The target was the HopJ type III effector protein.

Target sequence: MTLNKLTTITNLITQLRSTPDNIEFASVMQVISQFYTYTPTTFSNGLLLNAAGSNEGSCKIFYFAQLHELTELETLNLFGNFYRNDVLENPAGTDHGNIRNFILTGWSGVKFDGLALIRLS

Starting nanobody, numbered sequentially along the chain: QVQLVETGGGLVQPGGSLRLSCAASGFTFSDYNMGWARQVPGKGLEWVSYISRFGITQYQDSVKGRFTISRDNAKSTVYLQMNSLKPEDTAVYYCATLGRLDSRPGSGSSWGQGTQVTVSS

Computed backbone of the complex, before any changes:
Amino acid sequence: MTLNKLTTITNLITQLRSTPDNIEFASVMQVISQFYTYTPTTFSNGLLLNAAGSNEGSCKIFYFAQLHELTELETLNLFGNFYRNDVLENPAGTDHGNIRNFILTGWSGVKFDGLALIRLS
Amino acid sequence: QVQLVETGGGLVQPGGSLRLSCAASGFTFSDYNMGWARQVPGKGLEWVSYISRFGITQYQDSVKGRFTISRDNAKSTVYLQMNSLKPEDTAVYYCATLGRLDSRPGSGSSWGQGTQVTVSS
């Protein structure tokens, strides 16, 4: 692990906590891919069961957020405009089931069957 | 200190009805999403229904149309109206608090002691 890799994750979390409206989903995916090996993993989110290999953005974000002990709100902001626009501006919508279920059950509803992310050293 | 007390369980014939109540104390009830879960003998715990602090509800597919979750913030109470009961609904039913936006992984739900529902002729 180099200082730049740790600093980049730290900068993402710092930005998430100070200016969360600036977080973009693509940037989060890029940080995760740079610092972790991803393994498709089955996980539940409230009543929604996600088979390994499905909903991989949600798999990565929830596992990353769990590792870094992020709040539910910080975790939702990692979805960027999928949360801020698609979900928040459309509360009666049926898209983005993982975001919408996490709003309801939060961390109490999230359970992974294995290790979705392993830190690159 | 958070306390959740379930009542209203019992023995009922198939097709019958029961109404479960969950009296809450020790926290600001109106700030919390709430849920009902059940533990079927020999199986794990499964979520049955959720109700948000704003009254938005969701149900497991197997209980949709038969069960209705509701809340009364003035009485700090969550209800589960169970109609058209089937033998497979036999379980211990638990009331639980769900996450808040400032909750972190591992903060956990608060749970009641449970109430037994038995559906048998």

All structures and binding outcomes here came from computation, and none were measured.

The first mutant, S103Y+P105S+S109I, altered the binder's CDR3. S103 had lain against target E72, backbone hydrogen-bonded to backbone; P105 had rested on Q66, E69 and W107; and S109 had hydrogen-bonded to S108. Predicted affinity sank far below that of the starting design, which remained the template. No reliable complex emerged, and the three mutations could not be judged separately.

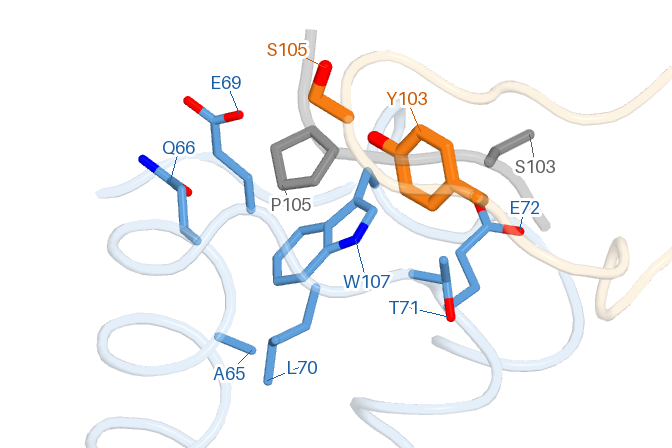
S103Y and P105S near target Q66, E69, E72 and W107, with old side chains gray, new ones orange and target residues blue. The close-ups each come from a single predicted structure, whose polar contacts are dashed; the discussion ignores those that don't recur across predictions.

Y50L+L98H+S109A changed Y50 in CDR2, which had covered target G46, L47 and T105, along with L98, also against T105, and S109, the partner of S108. The predicted consequence for complex formation was a large loss. The binder had no dependable placement; weakening two nonpolar contacts and removing a hydrogen bond together may have been too much.

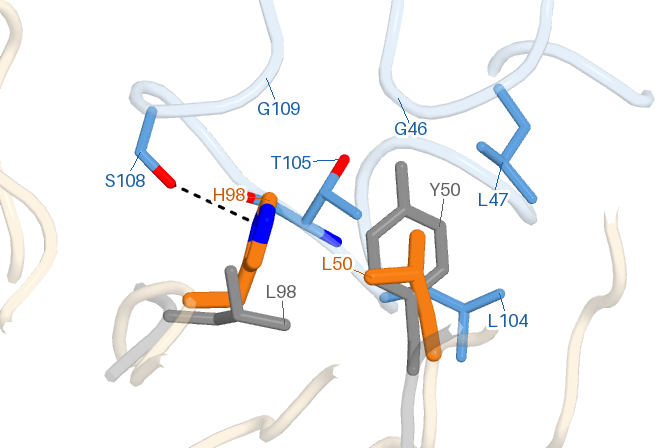
Y50L and L98H near target G46, L47 and T105.

P105N replaced only the proline that sat against target Q66, E69 and W107. The computed verdict was severe impairment, with no trustworthy binding geometry. Proline restrains a loop and offers a nonpolar ring to neighbors such as tryptophan, and flexible, polar asparagine probably did neither job.

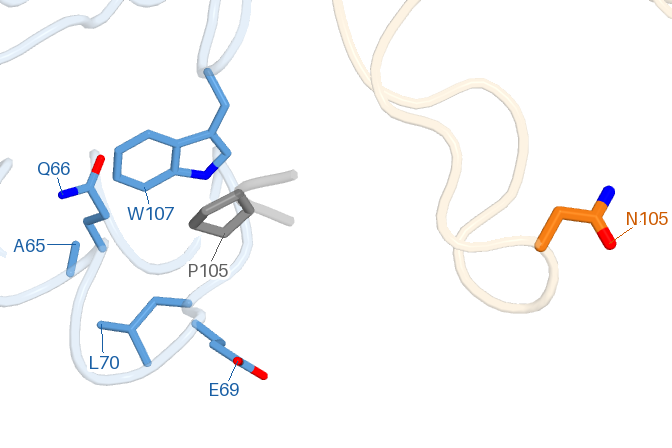
P105N, overlaid on the template's pose, near target Q66, E69 and W107.

Y59F+G99A+S103G combined mutations at Y59 in CDR2, which had grazed target L47, G99 in CDR3, which had grazed E72 and T105, and S103, which had paired with E72. Afterward the binder was expected to show much less affinity than the template, and its position was uncertain. Moving the glycine might have reshaped CDR3, though no mutation was isolated.

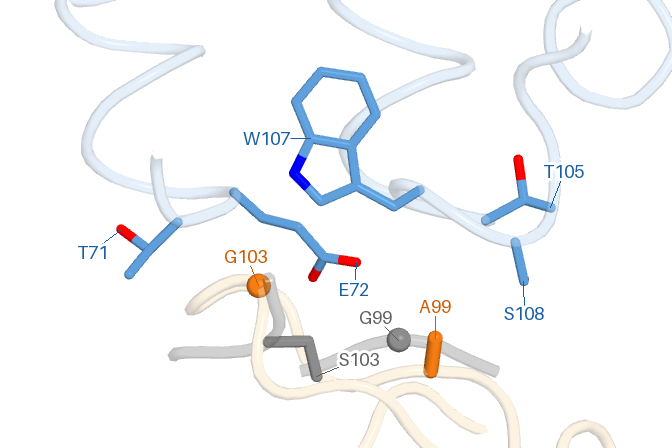
S103G and G99A near target E72 and T105.

N33G removed a CDR1 side chain that had hydrogen-bonded to the backbone of target I103 and L104. The mutant's predicted affinity fell well below the template's, and no convincing complex formed. Those residues lie in a helix, and the asparagine amide likely supplied an anchor there that glycine could not.

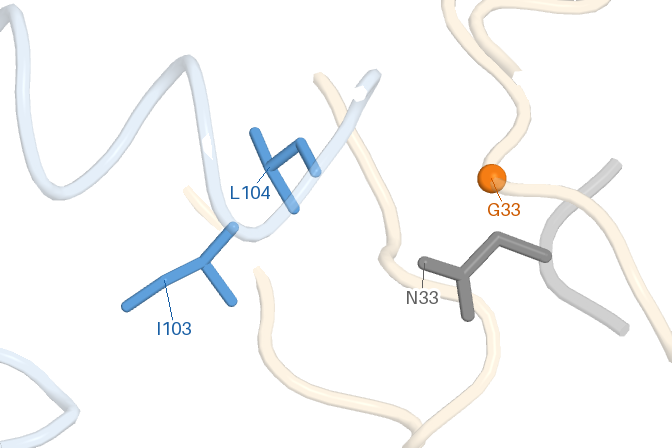
N33G beside target I103 and L104.

G99E put an acidic side chain where glycine had only brushed target E72 and T105. For complex formation, the prediction was a heavy loss. With no reliable structure to inspect, crowding and repulsion from E72 were both possible causes.

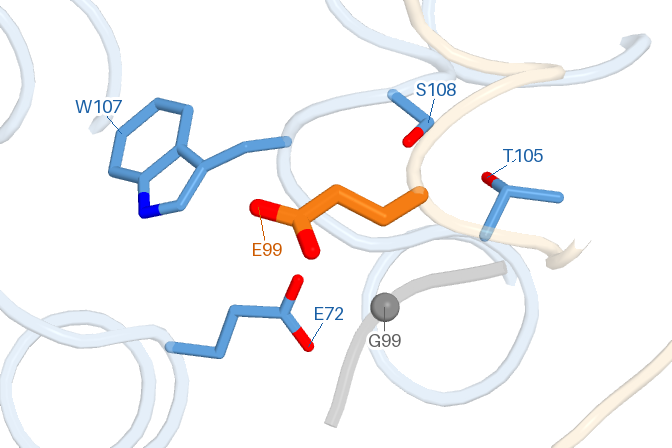
G99E, overlaid on the template's pose, near target E72 and T105.

R104M replaced a CDR3 arginine that had formed a salt bridge with target E74, hydrogen-bonded to the E69 backbone and leaned on T71, while lying near the like-charged R17. Modelled binding was badly impaired, and the binder found no settled position. Methionine kept length but lacked charge and hydrogen-bond donors, so the polar contacts apparently outweighed any repulsion from R17.

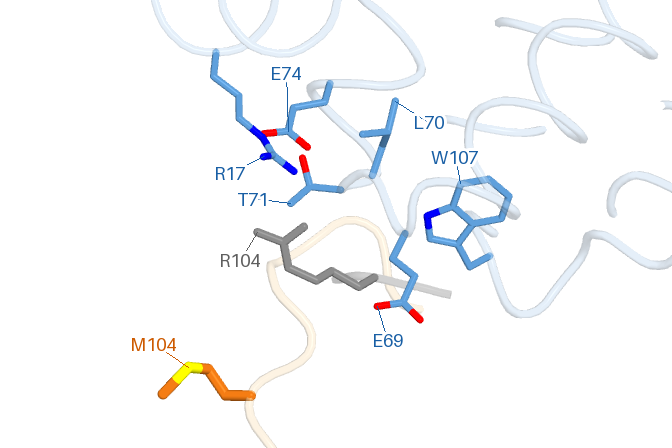
R104M, overlaid on the template's pose, near target R17, E69, T71 and E74.

G99Q placed a neutral amide at the glycine beside target E72 and T105. After this mutation, the binder showed a steep predicted loss of affinity and no credible complex. Since glutamine fared like glutamate, charge alone was unlikely to be the cause.

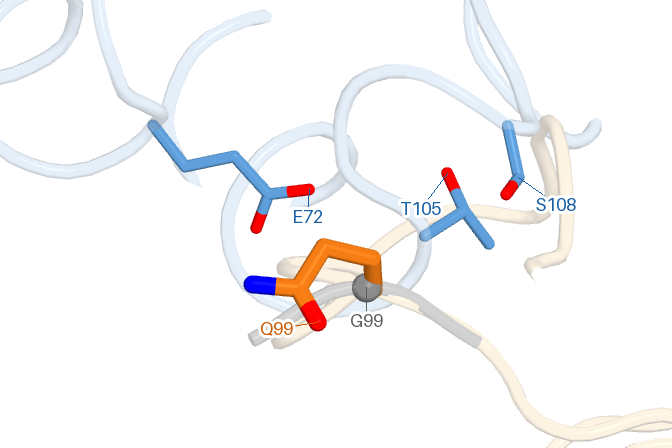
G99Q, overlaid on the template's pose, near target E72 and T105.

G99D put a shorter acid at the same lightly contacting position. Its computed affinity dropped far beneath the template's, again without a dependable complex. Shortening the side chain had not helped, suggesting that the loop needed glycine's tiny size or backbone freedom.

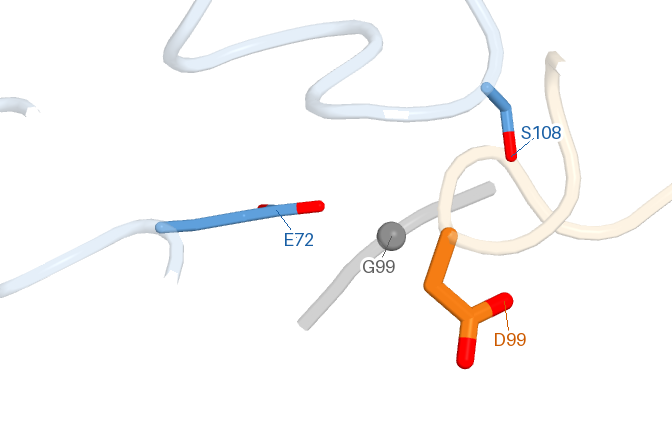
G99D, overlaid on the template's pose, near target E72 and S108.

Y32R+L101V+S107K changed Y32 in CDR1 and S107 in CDR3, neither in steady contact with the target, and L101, which had pressed on target L73 and made backbone hydrogen bonds with E72 and L73. The prediction was essentially no difference, and the template was retained. V101 lost the packing but kept both backbone bonds, while R32 and K107 made no lasting contacts. The backbone pairing therefore seemed more important than leucine's reach.

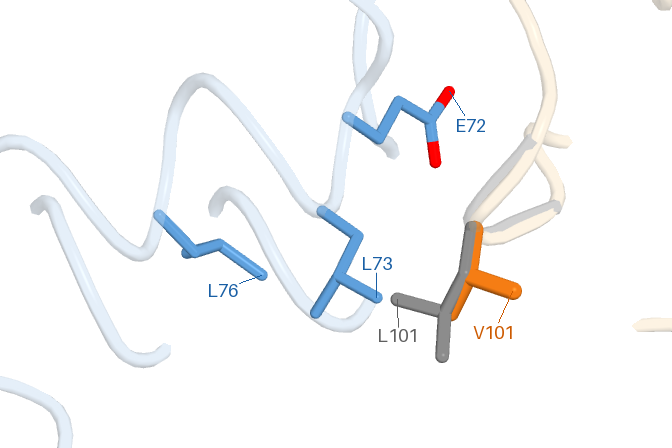
L101V near target E72, L73 and L76.

L98H+G99H+P105M altered the CDR3 residues that had rested on target T105, skimmed E72 and T105, and met Q66, E69 and W107, respectively. The modelled result was strong impairment, with no well-defined complex. This agreed with the single mutants at 99 and 105, and left the effect of L98H unresolved.

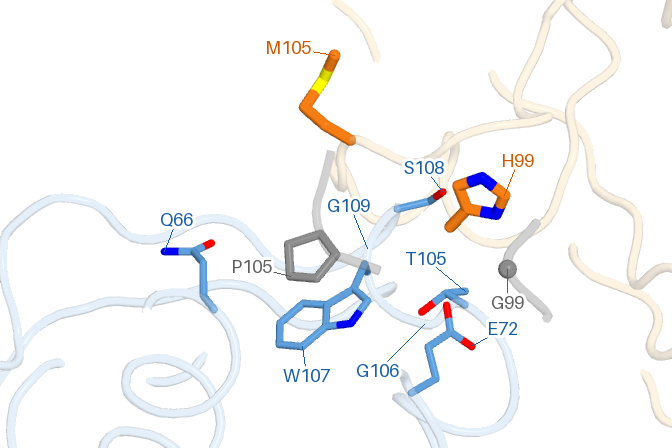
P105M and G99H, overlaid on the template's pose, near target Q66, E72, T105 and W107.

Y50F removed just the hydroxyl from the ring lying on target G46, L47 and T105. The binder showed a large gain in predicted affinity, and this mutant became the template. F50 kept those contacts and added L104, although framework Q60 lost its contact with L47. The leucine-lined patch probably suited a wholly nonpolar side chain, since burying a hydroxyl without a partner is costly.

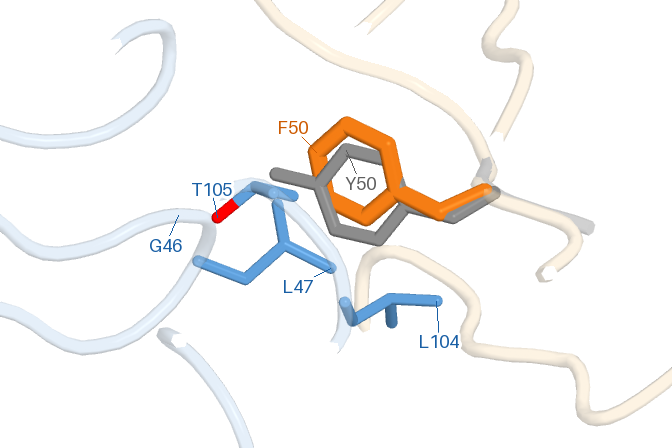
Y50F near target G46, L47, L104 and T105.

L101I+D102Y+G108D, made on the F50 template, changed the backbone partner of target E72 and L73, plus two CDR3 residues in marginal contact with T71 and S108, respectively. Predicted affinity sank far below the template's, and the binding geometry became unreliable. Because the similarly branched valine had been tolerated at 101, D102Y and G108D were the likelier suspects, though neither was tested alone.

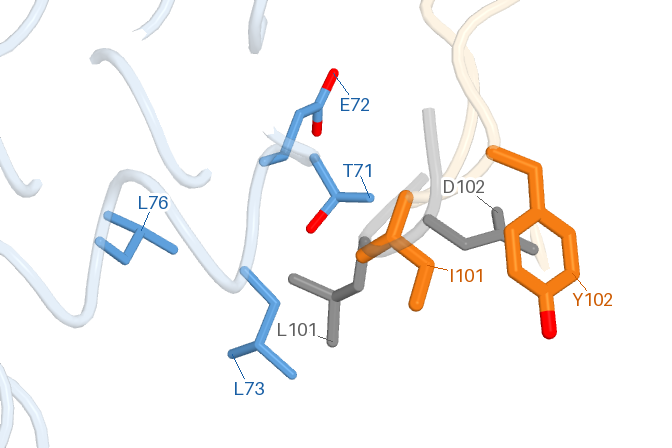
L101I and D102Y, overlaid on the template's pose, near target T71, E72 and L73.

I51V+G99R+R104Y changed I51 in CDR2, which had grazed target L104, G99, which now grazed only E72, and R104, the salt-bridge partner of E74. The computed consequence was a major loss, with no convincing placement. Either CDR3 mutation might have sufficed, given the earlier single mutants at those positions.

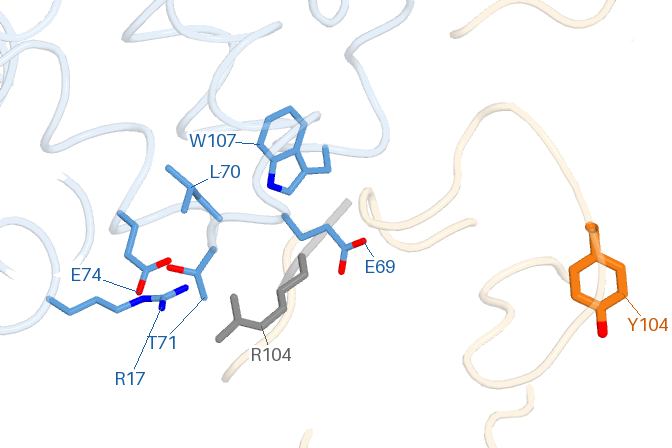
R104Y, overlaid on the template's pose, near target R17, E69, T71 and E74.

S103T added a methyl group to the serine that had lain against target E72 and bonded to its backbone. The prediction was marked impairment, and no trustworthy complex remained. Threonine branches close to the backbone, so it may have crowded the site or distorted the pairing.

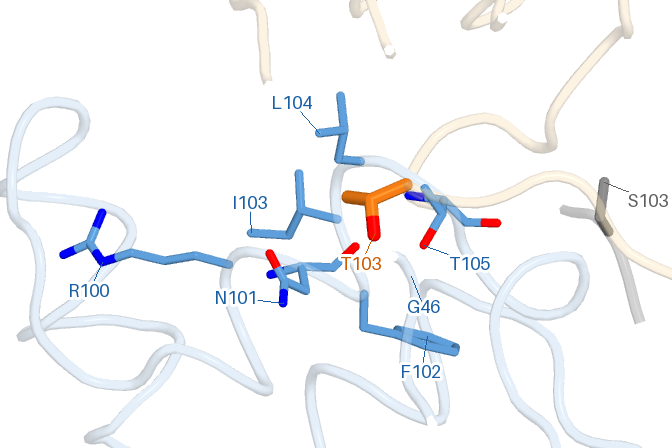
S103T, overlaid on the template's pose, with target residues including G46, N101, L104 and T105.

F50P+I51V+L101F replaced the ring on target G46, L47, L104 and T105, its neighbor that had brushed L104, and the leucine paired with E72 and L73. The binder showed a clear gain in predicted affinity, and all three mutations were kept. P50 touched only L104 and T105, V51 made no steady contact, and F101 preserved the backbone bonds and the packing on L73. Elsewhere, the binder's framework W47 gained contact with target S108, while its Q58 lost a contact with target L47 and a hydrogen bond to target N101. These shifts did not clearly explain the gain, and no single mutation could be credited.

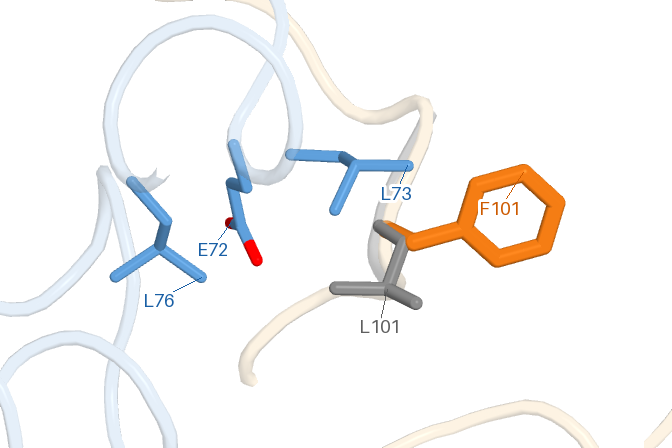
L101F near target E72, L73 and L76.

The best design overall thus carried Y50P+I51V+L101F. It was predicted to bind far better than the starting nanobody, with moderate confidence in the modelled interface.

Final sequence: QVQLVETGGGLVQPGGSLRLSCAASGFTFSDYNMGWARQVPGKGLEWVSPVSRFGITQYQDSVKGRFTISRDNAKSTVYLQMNSLKPEDTAVYYCATLGRFDSRPGSGSSWGQGTQVTVSS

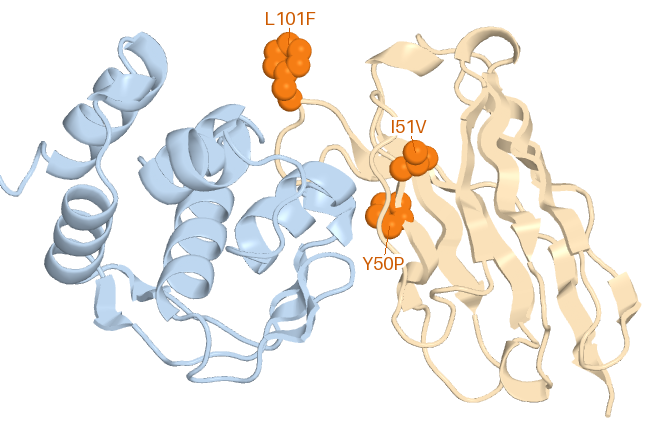
The whole final complex, with the target pale blue, the binder pale orange and side chains differing from the start as orange spheres.

The predictions favored a binder that held two parts of this target. Along target E69 to E74, CDR3 made backbone hydrogen bonds from positions 101 and 103. Position 101 accepted nonpolar leucine, valine or phenylalanine, whereas 103 did best as serine. Arginine was preferred at 104, reaching target E74 and E69, and proline at 105, against target Q66, E69 and W107.

At the helix containing target I103 to T105, the predictions favored asparagine at binder position 33 for backbone hydrogen bonding and a nonpolar residue at 50. Phenylalanine there gave the only gain traced to a single mutation, although proline's presence in the best design suggested that an aromatic ring was not essential. The binder's W47, Q58, L98 and S109 completed the interface, but their individual importance was untested.

The changes to avoid, by these predictions, were adding a side chain at G99, removing the amide of N33 or the charge of R104, replacing P105, and enlarging S103 even by a methyl group.